# Reading side-chain swaps in a minibinder against holo-[acyl-carrier-protein] synthase

The starting design was a 75-residue helical minibinder, modelled with its first helix lying across holo-[acyl-carrier-protein] synthase from Gammaproteobacteria.

Target sequence: MIVGLGNDLIRVSRIERVLARHGQRFIDRLLTDEERATLPAGARRANRMAKSFAAKEALVKALGCGFRDIDHRDCGVGRSEIGAPSLRFSPAVQALLRQRGISRTHLALTDDGDWVLATVILERD

Starting binder sequence: DEEEFRIMASLFGKGIAKVFEKEKDNPPLTAEGFVEKLSEEQNLSESEKDFYLENLPGLNSYSAISSYIERVLSQ

Computed backbone of the complex, before any changes:
């Protein structure tokens, strides 16, 4: 049963501007340690950061809570064994999801040119 | 630009929420006062402080700052 749906659309060029202005502090505030470990160099970096930002925005829109109780570093974008994008959660967010009866999360990411779209679906059994 | 502001305001969402909660009975009167309180909560760098000061000019009440941030974050 679907209990939440959220999306976010963002421009990679805007992530580039924020990154150029704030540097490593922006990276550190947005990305988990696991996400940083696989962050590509050069032109692909801003695209990866845009995907992470959009995914986290889509998640909190699906939850209906904003980033009041969830920090961007409490969730991360990873890959499944088959290479599909997936959300990974801190123990605190895992507990929040369980308390709300959420048993499954789904993440879809796409990009075209300067744009990145993320969609999150939340399910309960 | 407003999308850059959305990115930054989202990153500080917990800190912004804490500032609004702590100051609801004695709200800051200026953007400078708000940024000072946010910096106390989130340990802002100088570039982060300057960014917020540049993007909140002319918003000189708790209600105006709160309404602007809520609108931008809902996009």
């Amino acid at each position: 049963m679907i209990v939440g749906l959220g999306n976010d659309l963002i421009r990679v060029s805007r992530i580039e501007r924020v990154l150029a202005r704030h540097g490593q502090r922006f990276i550190d505030r947005l990305l988990t340690d696991e996400e940083r470990a696989t962050l590509p160099a050069g032109a692909r970096r801003a695209n990866r950061m845009a995907k992470s930002f959009a995914a986290k925005e889509a998640l909190v829109k699906a939850l209906g809570c904003g980033f009041r109780d969830i920090d961007h570093r409490d969730c991360g974008v990873g890959r499944s064994e088959i290479g599909a994008p997936s959300l990974r959660f801190s123990p605190a967010v895992q507990a929040l999801l369980r308390q709300r009866g959420i048993s499954r999360t789904h993440l879809a990411l796409t990009d075209d040119g300067d744009w990145v779209l993320a969609t999150v679906i939340l399910e309960r059994d | 630009d407003e999308e850059e502001f959305r990115i930054m305001a989202s990153l500080f969402g917990k800190g912004i929420a804490k500032v609004f909660e702590k100051e609801k009975d004695n709200p800051p009167l200026t953007a400078e006062g708000f940024v000072e309180k946010l910096s106390e909560e989130q340990n802002l760098s100088e570039s982060e402080k300057d960014f917020y000061l540049e993007n909140l000019p002319g918003l000189n009440s708790y209600s105006a700052i709160s309404s602007y941030i809520e609108r931008v974050l809902s996009q």

Along that helix, the binder's Ile7, Met8 and Leu11 met a largely hydrophobic patch that included the target's Val18, Phe26 and Phe53. Acidic residues at the binder's N-terminus and on its third helix paired with the target arginines around the patch.

None of these binders was made or assayed, so every structure and binding effect is a prediction. Each mutant was built from the baseline, the best design up to that point, and compared with it.

## 1. Glu4Asp + Ile65Leu

The binder's Glu4, on helix 1, lay against the target's Arg14, Arg17 and Val18, forming a salt bridge with Arg17. Ile65, on helix 4, made no consistent target contact. Together, the swaps decreased predicted affinity.

Asp4 bridged to both arginines but lost the packing, and the binder's Asp1 and Glu3 also lost contacts. Leu65 stayed clear of the target. The shorter acid may have fitted less well, though this pair could not establish that.

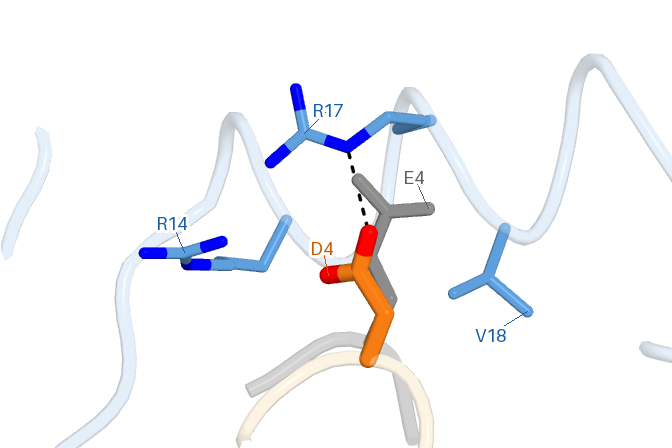
Glu4Asp beside the target's Arg14, Arg17 and Val18, with the old side chain gray, the new one orange and target residues blue. These views use one predicted model apiece and draw its polar contacts as dashes; the text follows the consensus of the predictions, so the two can differ.

## 2. Ser45Asp + Phe51Trp

The binder's loop residue Ser45 touched the target's Arg25, while Phe51, on helix 3, rested against Arg21 and His22. Once both were swapped, the binder was expected to grip more loosely than the baseline.

Asp45 added a salt bridge to Arg25, and Trp51 kept the old ring's partners. These contacts did not explain the loss, but they showed that an extra salt bridge need not mean a better design.

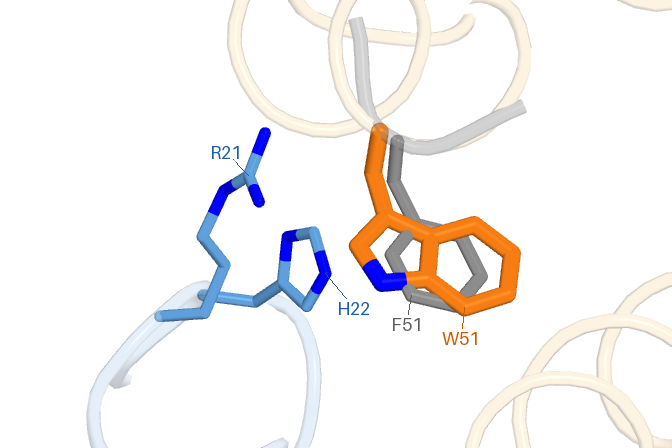
Phe51Trp with the target's Arg21 and His22.

## 3. Phe51Lys

This swap put a flexible, positive side chain in place of the binder ring that touched the target's Arg21 and His22. The modelled interface was plausibly less stable.

Lys51 no longer reached His22 and brought its charge close to Arg21. Repulsion and the missing ring probably outweighed small contact gains elsewhere.

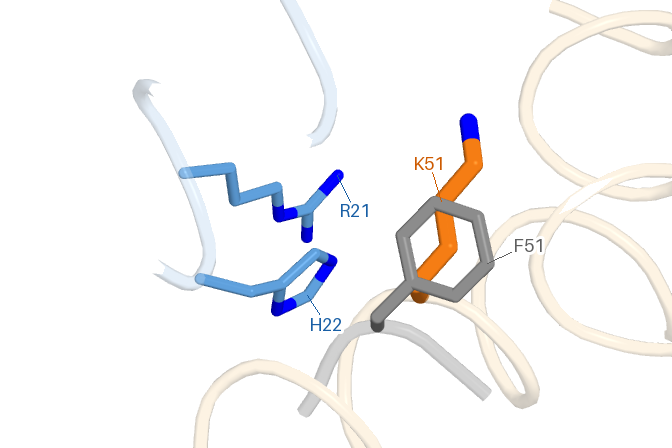
Phe51Lys with the target's Arg21 and His22.

## 4. Ile7Lys + Leu44Ile

The binder's Ile7 nestled among the target's Ile10, Arg14, Ile15, Val18, Phe26 and Phe53. Leu44, in a loop, only grazed Arg25 and Arg29. With both swapped, predicted binding moved sharply downward.

The mutant could not be placed reliably on the target. Burying a charge among hydrophobic side chains is costly, making Lys7 the likelier cause, although Ile44 may have contributed.

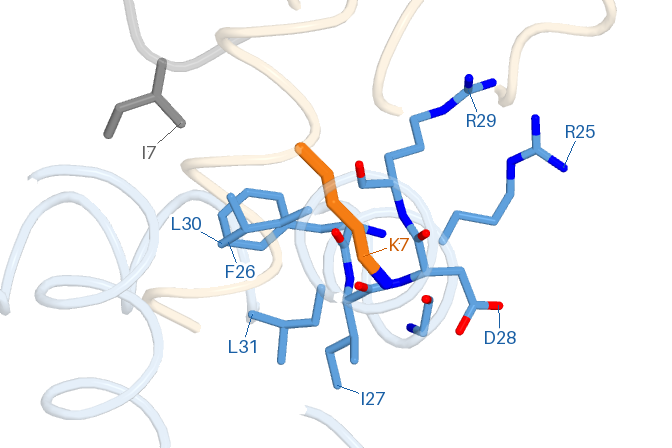
Ile7Lys, with the mutant overlaid on the baseline's pose and target residues Gln24 through Leu31 drawn.

## 5. Lys14Met

The binder's Lys14, on helix 1, ran along the target loop from Arg68 to Asp71 and made a backbone-to-backbone hydrogen bond with Phe67. In the Lys14Met mutant, predicted recognition of the target was essentially intact.

Met14 kept that bond and still touched Arg68 and Asp71, though not Asp69 or Ile70. A long side chain apparently served here with or without a charge. The baseline kept its lysine.

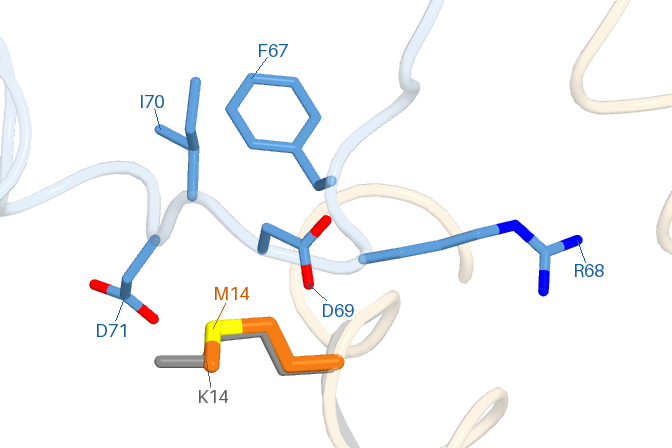
Lys14Met along the target loop from Phe67 to Asp71.

## 6. Ile7Phe + Glu48Tyr

The binder's Ile7 occupied the hydrophobic patch, and Glu48, on helix 3, formed salt bridges with the target's Arg25 and Arg29. The computed outcome of making both aromatic was a large loss of target engagement.

No dependable binding arrangement emerged. Phenylalanine may have been too bulky for its site, and tyrosine lacked the charge to pair with the arginines. Either could have been responsible.

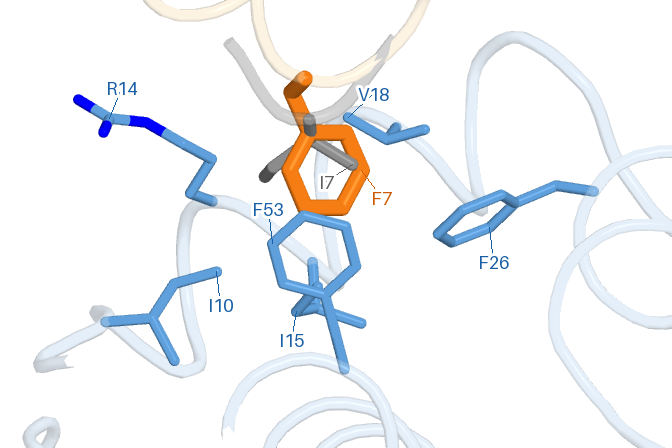
Ile7Phe among the target's Ile10, Arg14, Ile15, Val18, Phe26 and Phe53.

## 7. Glu3Gln

The binder's Glu3, early in helix 1, touched the target's Arg14 and held Arg11 through a salt bridge and a hydrogen bond to its backbone. The swap left predicted affinity about the same.

Gln3 retained only the Arg14 contact. The links to Arg11 therefore seemed dispensable, as solvent-exposed polar contacts often are. The swap was not carried forward.

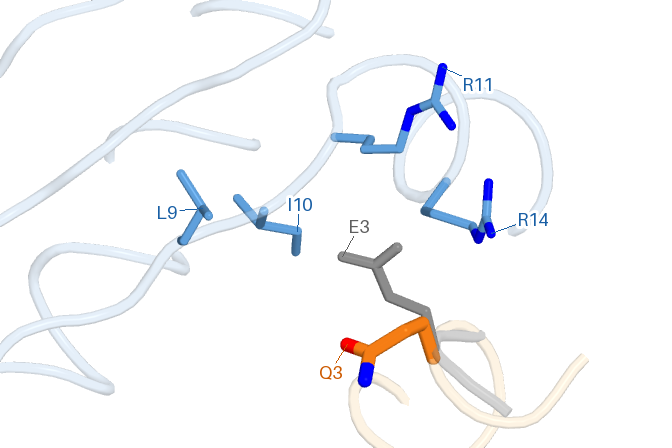
Glu3Gln near the target's Leu9, Ile10, Arg11 and Arg14.

## 8. Arg6Asp + Glu54Ile

The binder's Arg6, on helix 1, formed salt bridges with the target's Asp8 and Glu57 and hydrogen-bonded to the Leu9 backbone, despite the like charge of Lys61 nearby. Glu54, on helix 3, paired with Arg21. After both swaps, the modelled grip was far looser than the baseline's.

Asp6 merely brushed Arg14, and Ile54 had no lasting contact. New salt bridges from the binder's Glu3 and Glu4 did not compensate. Presenting an acid to the target's acidic spot probably hurt, but the cost could not be divided between the swaps.

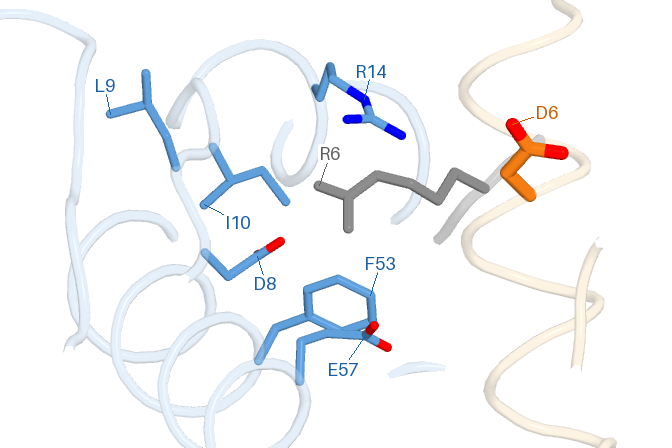
Arg6Asp near the target's Asp8, Leu9, Ile10, Arg14, Phe53 and Glu57.

## 9. Glu3Arg + Leu11Tyr

The binder's Glu3 paired with the target's Arg11, while Leu11, further along helix 1, sat against Phe26, Leu30 and His72. The predicted interface after these swaps was plausibly less stable.

Arg3 placed a positive charge near the target's Arg14, and Tyr11 touched Arg29 in place of Leu30. Since a neutral residue had been tolerated at position 3, repulsion there or a poor fit of the tyrosine seemed likelier than the lost salt bridge.

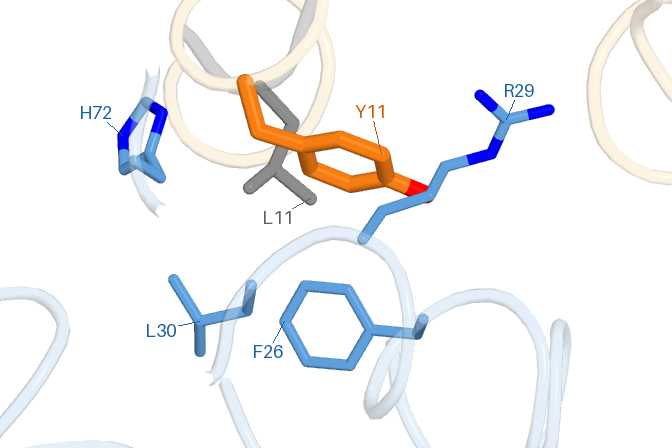
Leu11Tyr with the target's Phe26, Arg29, Leu30 and His72.

## 10. Phe51Leu

Here the binder ring facing the target's Arg21 and His22 became a smaller, aliphatic side chain. Predicted binding moved downward.

Leu51 reached both partners, while the binder's Glu4 lost packing with Arg14 and Arg17 and gained a salt bridge to Arg21. A flat ring may suit arginine and histidine better than leucine does. The earlier tryptophan mutant, though confounded by its second swap, hinted that not just any ring would do.

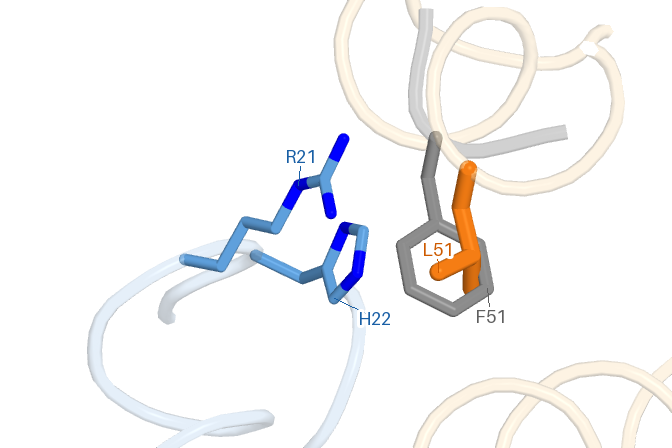
Phe51Leu with the target's Arg21 and His22.

## 11. Phe12Gln

The binder's Phe12, on helix 1, touched only the target's Arg29. In the Phe12Gln mutant, predicted recognition was better, and it became the baseline.

Gln12 still lay against Arg29. Elsewhere, the binder's Glu3 reached Ile10 and Glu48 reached His22, but each contact had appeared before without an improvement. A polar side chain may simply have suited this charged edge better than a hydrophobic ring.

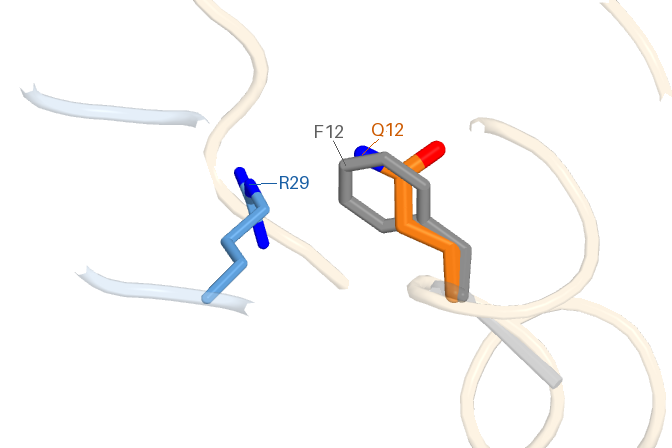
Phe12Gln beside the target's Arg29.

## 12. Glu4Asp

This time the binder's Glu4, which touched the target's Arg14, Arg17 and Val18, was shortened on its own. The outcome for predicted engagement was a loss.

Asp4 kept the Arg17 salt bridge and the Val18 contact but no longer nestled against the arginines. The binder's Asp1 and Glu3 again lost contacts. With the charge unchanged, glutamate's extra methylene seemed to help seat the start of the helix.

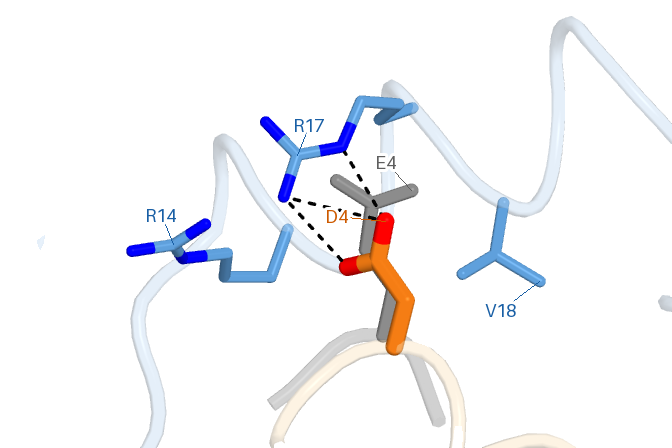
Glu4Asp beside the target's Arg14, Arg17 and Val18.

## 13. Ile7Asn

The binder's Ile7, surrounded by the target's Ile10, Ile15, Val18, Phe26 and Phe53, was exchanged for a polar residue of similar size. This greatly decreased predicted affinity.

The model found no convincing placement for the mutant. An amide would shed water here with few hydrogen-bond partners in return. Alongside the lysine and phenylalanine mutants, this single swap suggested a need for a hydrophobic side chain of the right shape.

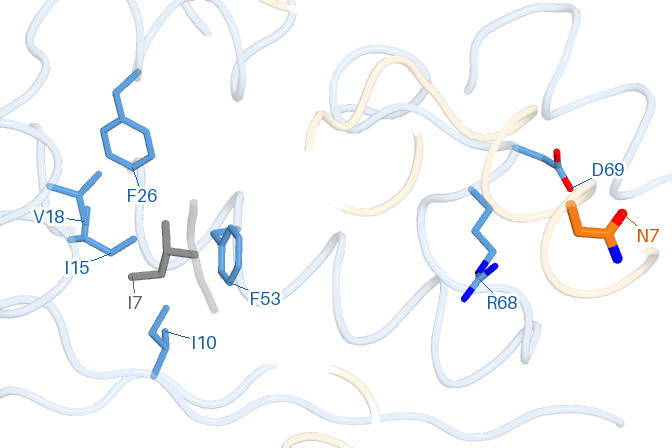
Ile7Asn, overlaid on the baseline's pose, with the target's Ile10, Ile15, Val18, Phe26, Phe53, Arg68 and Asp69.

## 14. Glu4Asp + Leu11Met

The binder's Glu4 lay against the target's Arg14, Arg17 and Val18, and Leu11 now touched Phe26, Arg29, Leu30 and His72. With both swapped, the binder was expected to hold on far more loosely than the baseline.

Asp4 bridged to Arg14 and Arg17, its neighbors again lost contacts, and Met11 kept all of leucine's partners. The drop exceeded that of Glu4Asp alone, implying an added cost from methionine, perhaps through its greater flexibility.

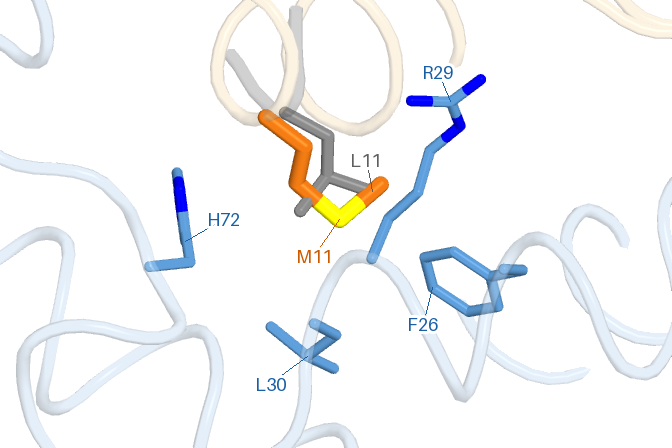
Leu11Met with the target's Phe26, Arg29, Leu30 and His72.

## 15. Pro28Asp + Gln42Ser

The binder's Pro28 sat in a loop with no persistent target contact. Gln42, on helix 2, hydrogen-bonded through its backbone to the target's Arg29. The modelled interface after these swaps was plausibly more stable, and both entered the baseline.

Ser42 preserved that bond, and the backbone of the binder's Asn43 gained one to Arg29. Asp28 did not engage the target. The segment near Arg29 may have settled more favorably, or the added negative charge may have complemented this basic surface. Neither swap could be credited alone.

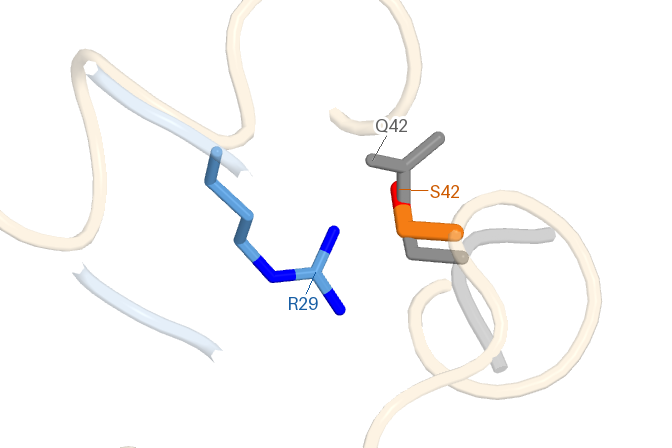
Gln42Ser beside the target's Arg29.

## 16. Ile7Asn

Asparagine was tried again in the updated baseline, where the binder's Ile7 still filled the patch around the target's Ile15, Phe26 and Phe53. Predicted binding moved steeply downward.

Again the mutant had no trustworthy position on the target. Gains elsewhere apparently could not replace this hydrophobic anchor.

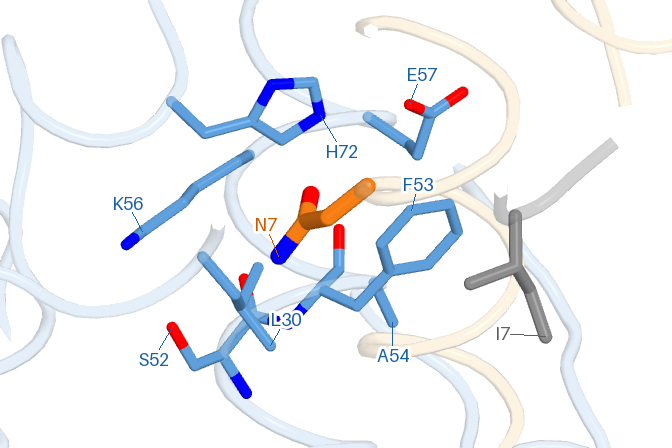
Ile7Asn, overlaid on the baseline's pose, with the target's Leu30, Ser52, Phe53, Ala54, Lys56, Glu57 and His72.

## 17. Arg6Trp + Met8Thr

The binder's Arg6 paired with the target's Asp8 and Glu57, while Met8 leaned on Val18 and His22. In the double mutant, predicted recognition was poorer.

Trp6 spread across Asp8, Ile10, Phe53 and Glu57 but lost the salt bridges and the bond to Leu9. The shorter Thr8 scarcely reached its partners. Both changes were credible causes, and tryptophan's broad contact was not enough to rescue the pair.

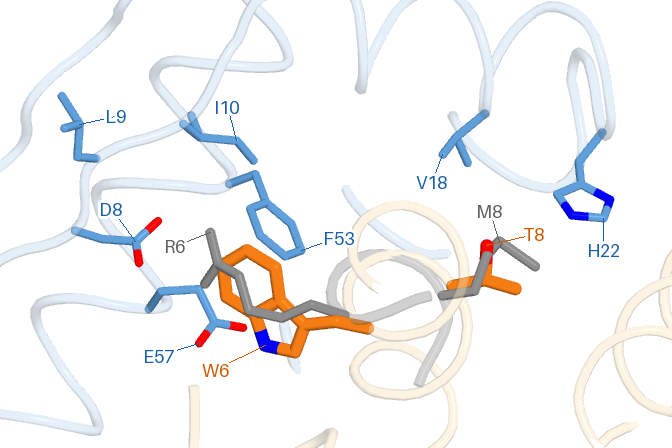
Arg6Trp + Met8Thr with the target's Asp8, Leu9, Ile10, Val18, His22, Phe53 and Glu57.

## 18. Glu48Leu

The binder's Glu48 formed salt bridges with the target's Arg25 and Arg29 and also touched His22. The computed outcome of swapping it for leucine was a large loss of engagement.

Leu48 kept only the His22 contact, and the binder's Glu3 and Glu4 lost some packing. As with the earlier tyrosine, the acid facing the two arginines was gone, and this single swap pointed to that pairing as a major support.

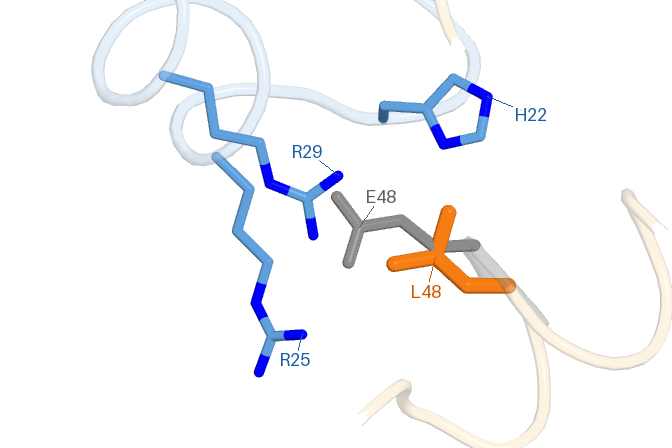
Glu48Leu with the target's His22, Arg25 and Arg29.

## What this target wants from a binder

The best design carried Phe12Gln + Pro28Asp + Gln42Ser. It was predicted to bind far better than the start, with a confidently modelled interface.

Final binder sequence: DEEEFRIMASLQGKGIAKVFEKEKDNPDLTAEGFVEKLSEESNLSESEKDFYLENLPGLNSYSAISSYIERVLSQ

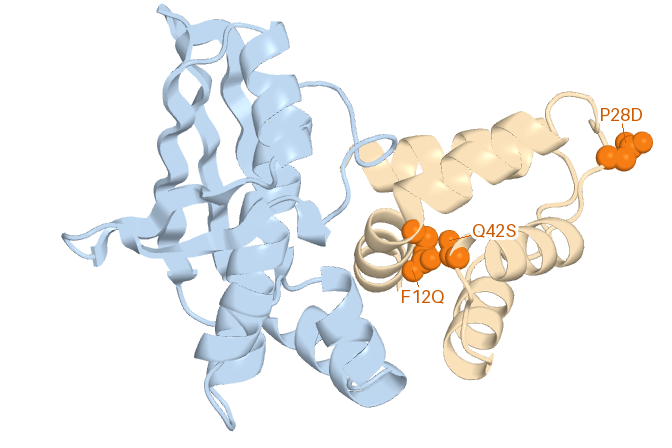
The whole final complex, with the target pale blue, the binder pale orange and side chains that differ from the start as orange spheres.

The predictions favored a hydrophobic center surrounded by matched charges. On the binder, Ile7 anchored the patch around the target's Phe26 and Phe53, with Leu11 beside it. Glu48 supplied the acid for the target's Arg25 and Arg29, position 4 preferred glutamate's reach to aspartate's, and Phe51 suited Arg21 and His22. Paired swaps gave weaker support for keeping Arg6 opposite the target's Asp8 and Glu57, along with Met8 and Glu54.

The gains came at the binder's periphery, from polar Gln12 and from Asp28 with Ser42, while positions 3 and 14 tolerated uncharged replacements. The predictions argued against polar or charged residues at position 7 and, less certainly, bulky rings there. They also disfavored removing the acid at position 48 or pointing positive side chains at the target's arginines.